Client: The target is a protein from plasmid pARN4 of Sulfolobaceae, possibly just one domain: MNMRWLKKREVIIYFLLFKKFRYEKFNIADAFSVLGPYFSKKVTYNSISYMTKIGLITKLSNVEYRLNPFDDFVLSFLAKPYLERRVTLRRRIQ

My starting nanobody, numbered sequentially along its chain, is: QVQLVESGGGLVQAGGSLRLSCAASGSIIFSGQVGWYRQAPGKQRELVAAITGGGYIYYADSVKGRFTLSRDNAKNTVYLQMNSLKPEDTAVYYCNVFDDDDYWGQGTQVTVSS

The two are predicted to dock like this:
Amino acid sequence: MNMRWLKKREVIIYFLLFKKFRYEKFNIADAFSVLGPYFSKKVTYNSISYMTKIGLITKLSNVEYRLNPFDDFVLSFLAKPYLERRVTLRRRIQ
Amino acid sequence: QVQLVESGGGLVQAGGSLRLSCAASGSIIFSGQVGWYRQAPGKQRELVAAITGGGYIYYADSVKGRFTLSRDNAKNTVYLQMNSLKPEDTAVYYCNVFDDDDYWGQGTQVTVSS
Repeated sequence: MNMRWLKKREVIIYFLLFKKFRYEKFNIADAFSVLGPYFSKKVTYNSISYMTKIGLITKLSNVEYRLNPFDDFVLSFLAKPYLERRVTLRRRIQ
Repeated sequence: QVQLVESGGGLVQAGGSLRLSCAASGSIIFSGQVGWYRQAPGKQRELVAAITGGGYIYYADSVKGRFTLSRDNAKNTVYLQMNSLKPEDTAVYYCNVFDDDDYWGQGTQVTVSS
């Protein structure tokens, strides 16, 4: 798969950010403040970048981000590709 | 090398429609966040609509219900259908691809007259 599933650390980072910001926009410095007790700035930035790439975060501007709903992400990232293959398989059998 | 080529901008009356297109050439892959920003004179460039690698679609509140973002993977092209245009939609619209690198188009002017 071109895009890997989330690491444990990335899931934890998402929900630490979610607990603080919900779906309100935040900047990278806000993220550093929330995550700094646990993670370096590099780990924080790399995690936010990857979550943006796979669609768990939306980049709103050069410095602002917003979390996307985790359930929507799971549905679009995992469930939709799986369910589409199931429909194709059922059509071929029938 | 690597280019994003935008088209479809222009002058339109309020209430009208435009369809912006962005085609990628070279090695650009529509992965990560792909979409459209806009910048009006004297304002910061802001995200209008984007599709992520996972298929989640974002729309700015000011355009929800009026603009539709779509992509055609076979043509390596992303589209912004803009309906019910308003004078406040007047801006330069930029195609953007953000993954590990940040790629921008040249911009296309959209002008909505009253």

How does it sit?

Consultant: It has no reliably modelled position on the target. All structures and outcomes here are computed predictions, not laboratory measurements. It serves as the reference until a mutant improves on it.

Client: What about Y56N in the nanobody's CDR2 with F98L in CDR3?

Consultant: The pair is predicted to be deleterious. Both mutations remove aromatic rings, but neither design docks convincingly, so contacts cannot explain the result.

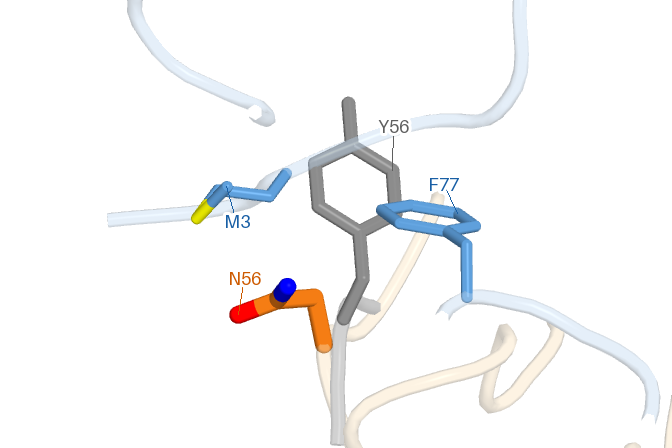
Y56N near target Met3 and Phe77, with the old side chain gray, the new one orange and target residues blue. The close-ups each come from a single predicted structure, whose polar contacts are dashed; the text counts only contacts that most of the models share.

Client: And T52K in CDR2 with F98W?

Consultant: Predicted affinity decreases. Adding a positive charge and a larger ring leaves the binding mode unresolved.

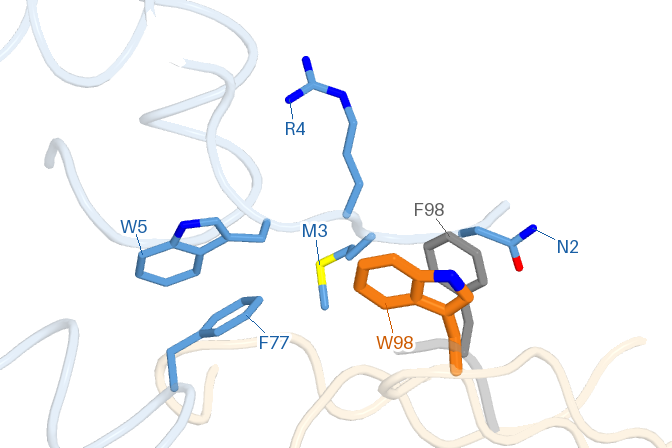
F98W near target Met3, Arg4, Trp5 and Phe77.

Client: T52K alone?

Consultant: That is also a predicted loss. Lysine is unfavorable here even without the tryptophan, though the uncertain placement hides why.

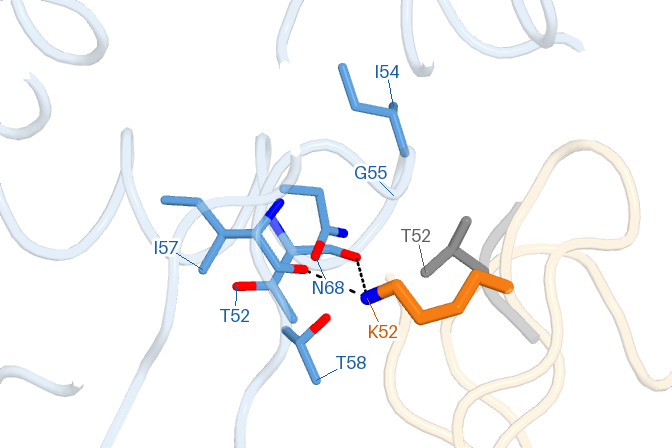
T52K near target Thr52, Ile54 and Gly55.

Client: Suppose we combine G32A in CDR1, Y58E in CDR2, and F98G and D102G in CDR3?

Consultant: This mutant is expected to reduce affinity. It still has no dependable pose, and no single mutation can be blamed.

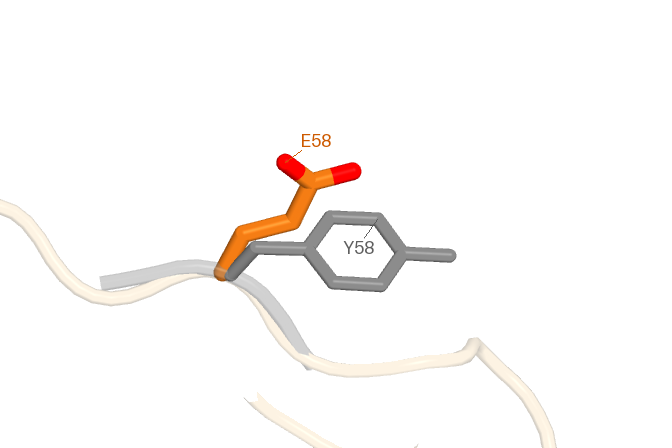
Y58E, with no target residue close enough to draw.

Client: What does Y58E do by itself?

Consultant: It is predicted to destabilize the complex. A broad aromatic ring gives way to a flexible acid, but there are no trustworthy contacts to compare.

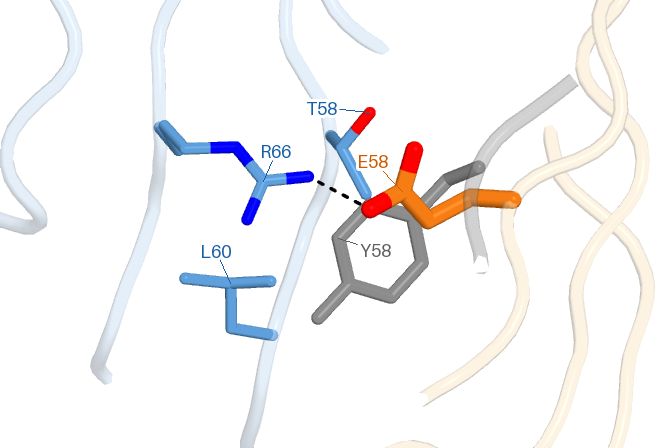
Y58E near target Thr58, Leu60 and Arg66.

Client: How about G32F and Q33A in CDR1?

Consultant: Together they give a predicted loss. One adds bulk and the other removes an amide, while the docking remains uncertain.

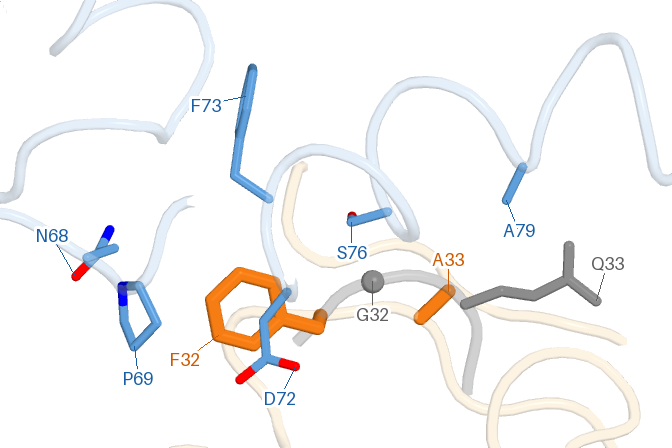
G32F and Q33A near target Pro69, Asp72, Phe73 and Ser76.

Client: And F30S, in the same loop?

Consultant: Predicted affinity increases greatly, and this mutant becomes the reference. The nanobody now takes a defined position, yet its Ser30 makes no persistent contact with the target. The benefit is presumably indirect: the phenylalanine may have favored an unsuitable loop shape or obstructed the approach.

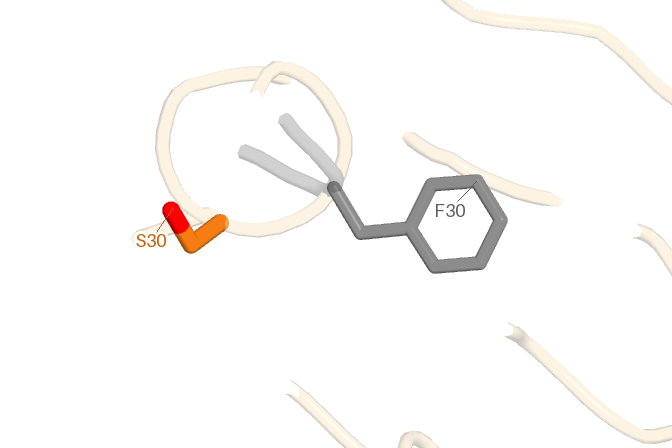
F30S, with no target residue close enough to draw.

Client: From there, G32S with D100W in CDR3?

Consultant: That is predicted to be strongly deleterious. In the reference, binder Gly32 grazes target Lys53, and binder Asp100 forms a salt bridge with that lysine. The mutant has no reliable pose. Losing the charge pair could contribute, as could crowding from either larger side chain.

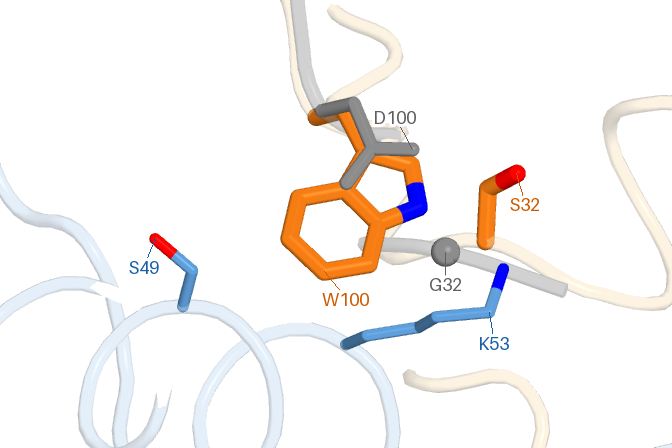
D100W and G32S near target Ser49 and Lys53.

Client: What about T52A and G54F in CDR2?

Consultant: They are expected to enhance affinity, so both enter the reference. Binder Thr52 hydrogen-bonds to the backbone of target Ile54 and rests against target Gly55, whereas alanine only brushes that stretch. Binder position 54 goes from glancing contacts to a backbone hydrogen bond with target Ile54, and the phenylalanine packs against target Gly55, Asp72, Phe73 and Ser76.

Elsewhere, binder Tyr37 gains a hydrogen bond to the backbone of target Leu60, while binder Tyr56 leaves target Gly55. The added packing may outweigh the losses, but neither mutation is isolated.

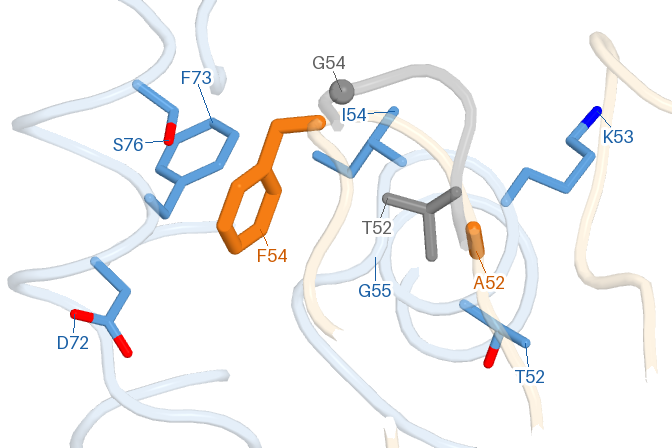
G54F and T52A near target Ile54, Gly55, Asp72, Phe73 and Ser76.

Client: Now G53A and F54G in CDR2, with F98E and D99T in CDR3?

Consultant: This is a predicted gain, and all four carry forward. Binder Ala53 keeps the glycine's backbone hydrogen bond to target Lys53 and adds packing on target Met3 and Lys53. Restoring binder Gly54 gives up the ring's contacts and shifts its backbone bond from target Ile54 to Lys53. Binder Phe98 lies against target Thr52 and Lys59, while glutamate keeps the Lys59 contact and adds a salt bridge to it.

There are costs. Binder Thr99 has no lasting contact, so the aspartate's bridge to target Lys53 is gone. Binder Asp100 and Asp102 also lose their bridges, to target Lys53 and Lys59 respectively. Binder Tyr56 regains target Gly55 but leaves Pro69. Since the prediction improves despite those lost bridges, fit may matter more than the number of charge pairs.

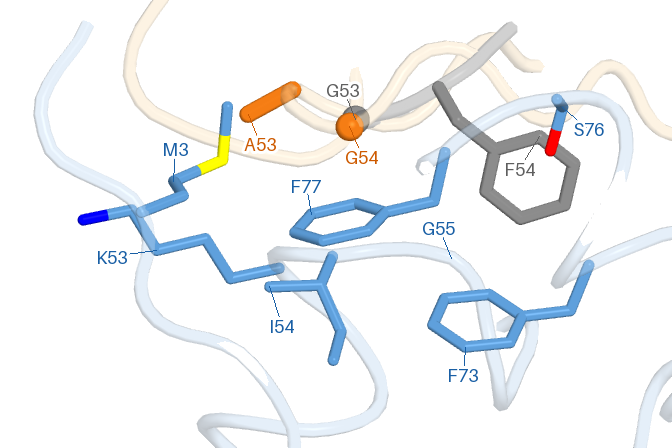
F54G and G53A near target Met3, Lys53, Ile54 and Phe73.

Client: What happens with S30Q, S31N, G54R and Y56G?

Consultant: Predicted affinity decreases sharply. The two CDR1 serines only skim the target, but binder Gly54 bonds to the backbone of target Lys53, and binder Tyr56 covers target Gly55, Asn68 and Asp72. No convincing pose survives. Removing the tyrosine ring is one plausible cause among the four.

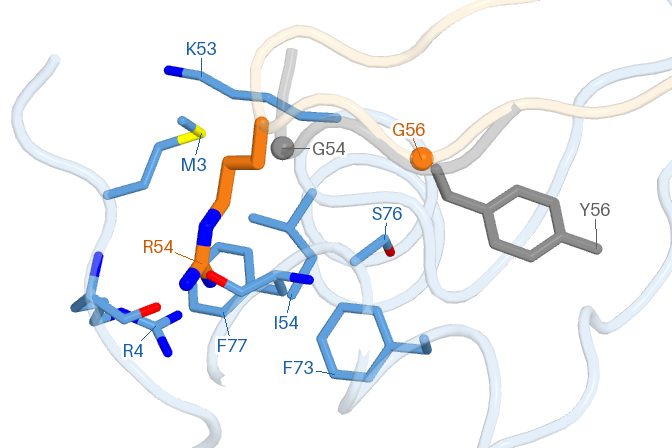
Y56G and G54R near target Met3, Lys53, Ile54 and Phe73.

Client: And G54Q with Y56V?

Consultant: Another large predicted loss, again with uncertain docking. Valine is hydrophobic but probably too short to span the surface binder Tyr56 covers. Glutamine might also disturb the backbone bond at binder position 54.

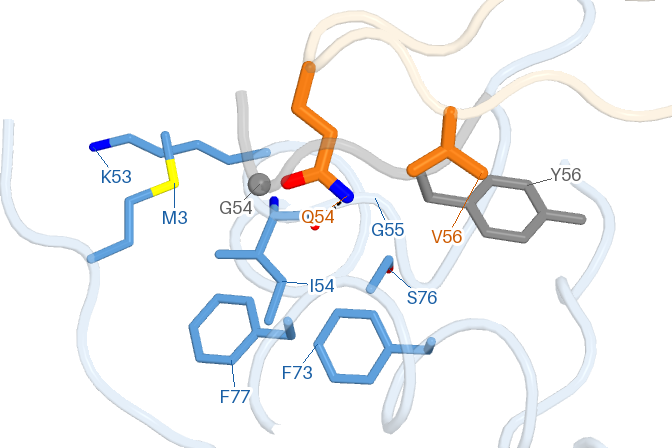
Y56V and G54Q near target Lys53, Ile54, Gly55 and Phe73.

Client: How about S31R with E98R?

Consultant: They are predicted to destabilize the complex severely. Binder Ser31 lightly touches target Met1 and Lys53, while binder Glu98 pairs with target Lys59. The mutant loses its defined position, plausibly because it brings positive charges toward both lysines and removes the salt bridge.

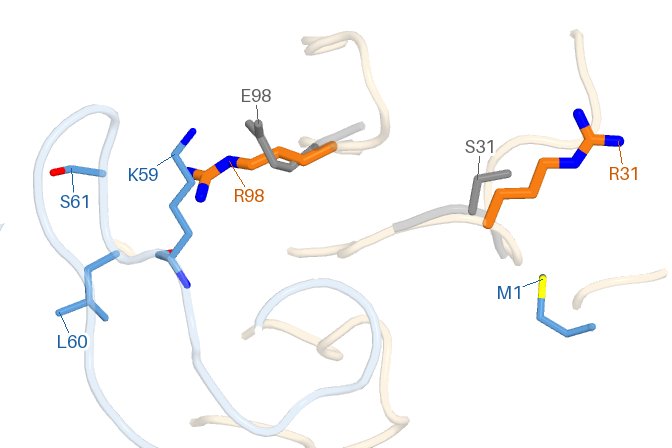
E98R and S31R near target Met1, Lys59, Leu60 and Ser61.

Client: What of A52V with Y56N?

Consultant: That is expected to reduce affinity greatly, and the pose becomes unreliable. Binder Ala52 sits beside target residues 52 to 55, where a branched hydrophobe may fit poorly. Asparagine at binder position 56 offers hydrogen bonding but probably cannot replace the ring's packing.

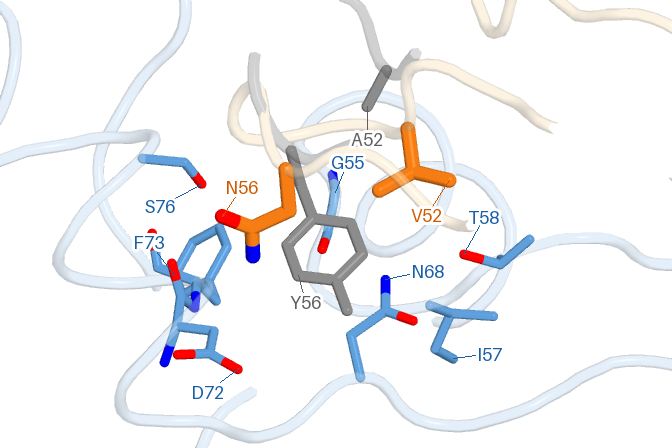
Y56N and A52V near target Gly55, Asn68 and Asp72.

Client: And S31R with G54L?

Consultant: The combination is predicted to be deleterious, although it retains a pose. Binder Arg31 only grazes target Met3 and Lys53. Binder Leu54 nestles against target Met3, Ile54, Phe73 and Phe77, but the glycine's backbone bond to Lys53 disappears.

Binder Tyr37 gains a hydrogen bond to the backbone of target Lys59, and binder Asp100 regains its bridge to target Lys53. However, binder Ala53 stops packing on target Lys53, and binder Tyr56 on target Gly55. Filling the hydrophobic patch may displace the neighboring loop residues.

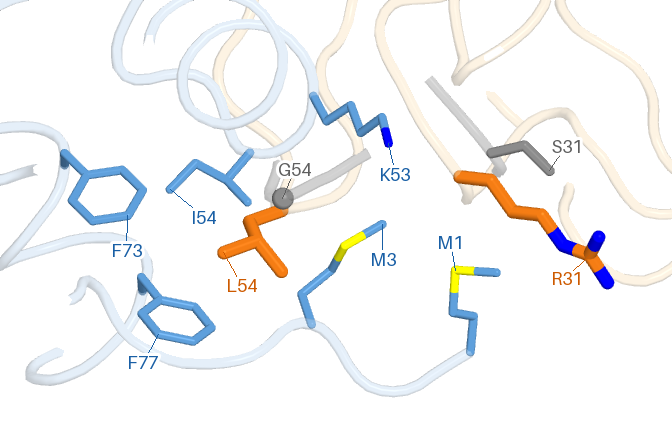
G54L and S31R near target Met3, Lys53, Ile54, Phe73 and Phe77.

Client: What about G54I with Y58Q?

Consultant: Predicted affinity decreases steeply, with no dependable placement left. Isoleucine may strain the backbone where binder Gly54 bonds to target Lys53. Glutamine removes the ring that binder Tyr58 lays against target Thr58, Leu60 and Arg66. Either could matter.

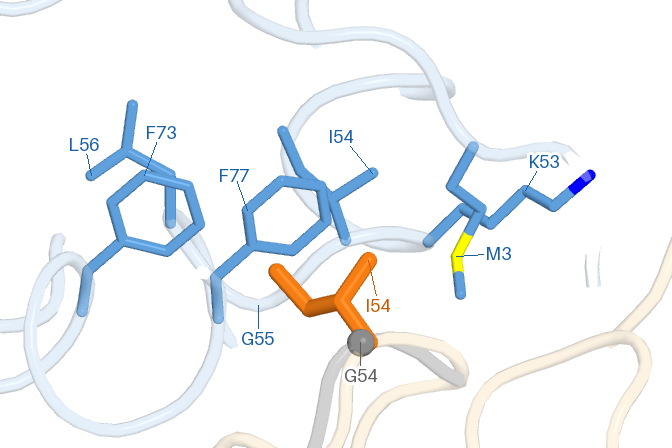
G54I near target Met3, Lys53, Ile54, Phe73 and Phe77.

Client: And Y58H alone?

Consultant: It gives a large predicted loss. Histidine keeps the contact with target Thr58 but loses Leu60 and Arg66. Its smaller, more polar ring apparently cannot cover the leucine and arginine as tyrosine does.

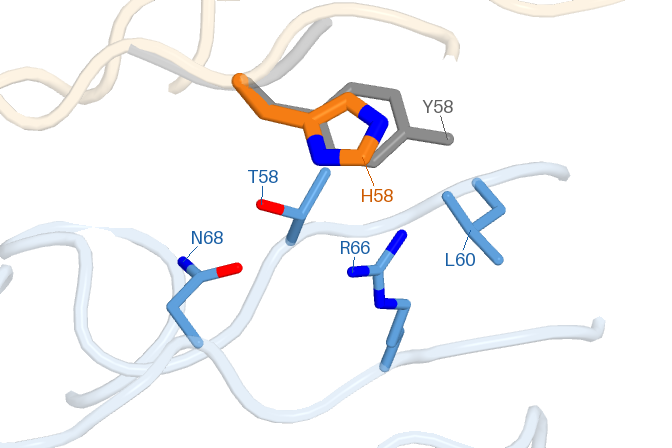
Y58H near target Thr58, Leu60, Arg66 and Asn68.

Client: Which design is best overall?

Consultant: The reference carrying F30S, T52A, G53A, F98E and D99T. Its predicted affinity is far above that of the start, and its interface is confidently modelled.

Its sequence is: QVQLVESGGGLVQAGGSLRLSCAASGSIISSGQVGWYRQAPGKQRELVAAIAAGGYIYYADSVKGRFTLSRDNAKNTVYLQMNSLKPEDTAVYYCNVETDDDYWGQGTQVTVSS

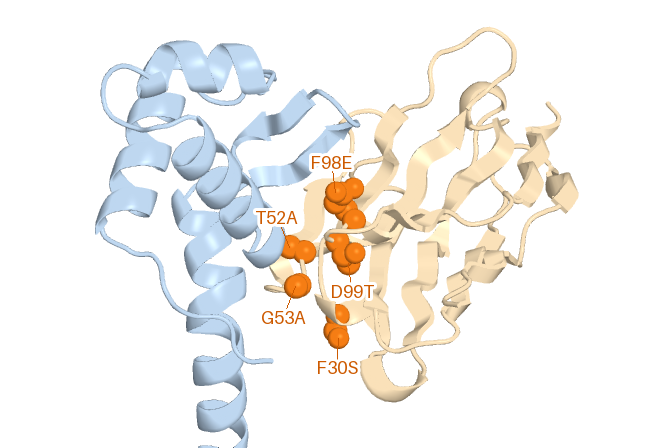
The final complex, with the target pale blue, the binder pale orange and side chains differing from the start as orange spheres.

Client: So what does this target want from a binder?

Consultant: The predictions favor a close-fitting CDR2. Binder Ala53 and Gly54 both bond to the backbone of target Lys53, with the alanine also contacting target Met3. Binder Tyr56 covers target Gly55, Asn68 and Asp72, and binder Tyr58 covers target Thr58, Leu60 and Arg66.

Around these, binder Glu98 supplies a negative charge for target Lys59. Binder Gln33 packs on target Thr52 and Lys59 and donates a hydrogen bond to the lysine's backbone. Framework Tyr37 and Leu47 lie against target Leu60, the tyrosine also bonding to its backbone.

The predictions also favor serine over phenylalanine at binder position 30. They argue against shrinking Tyr56 or Tyr58, or placing arginines near the target's lysines. Bulk at binder position 54 depends on context: phenylalanine accompanies one predicted gain, but every mutant that replaces the glycine in the best design fares worse. The single mutations F30S and Y58H give the firmest lessons, since most others come in combinations.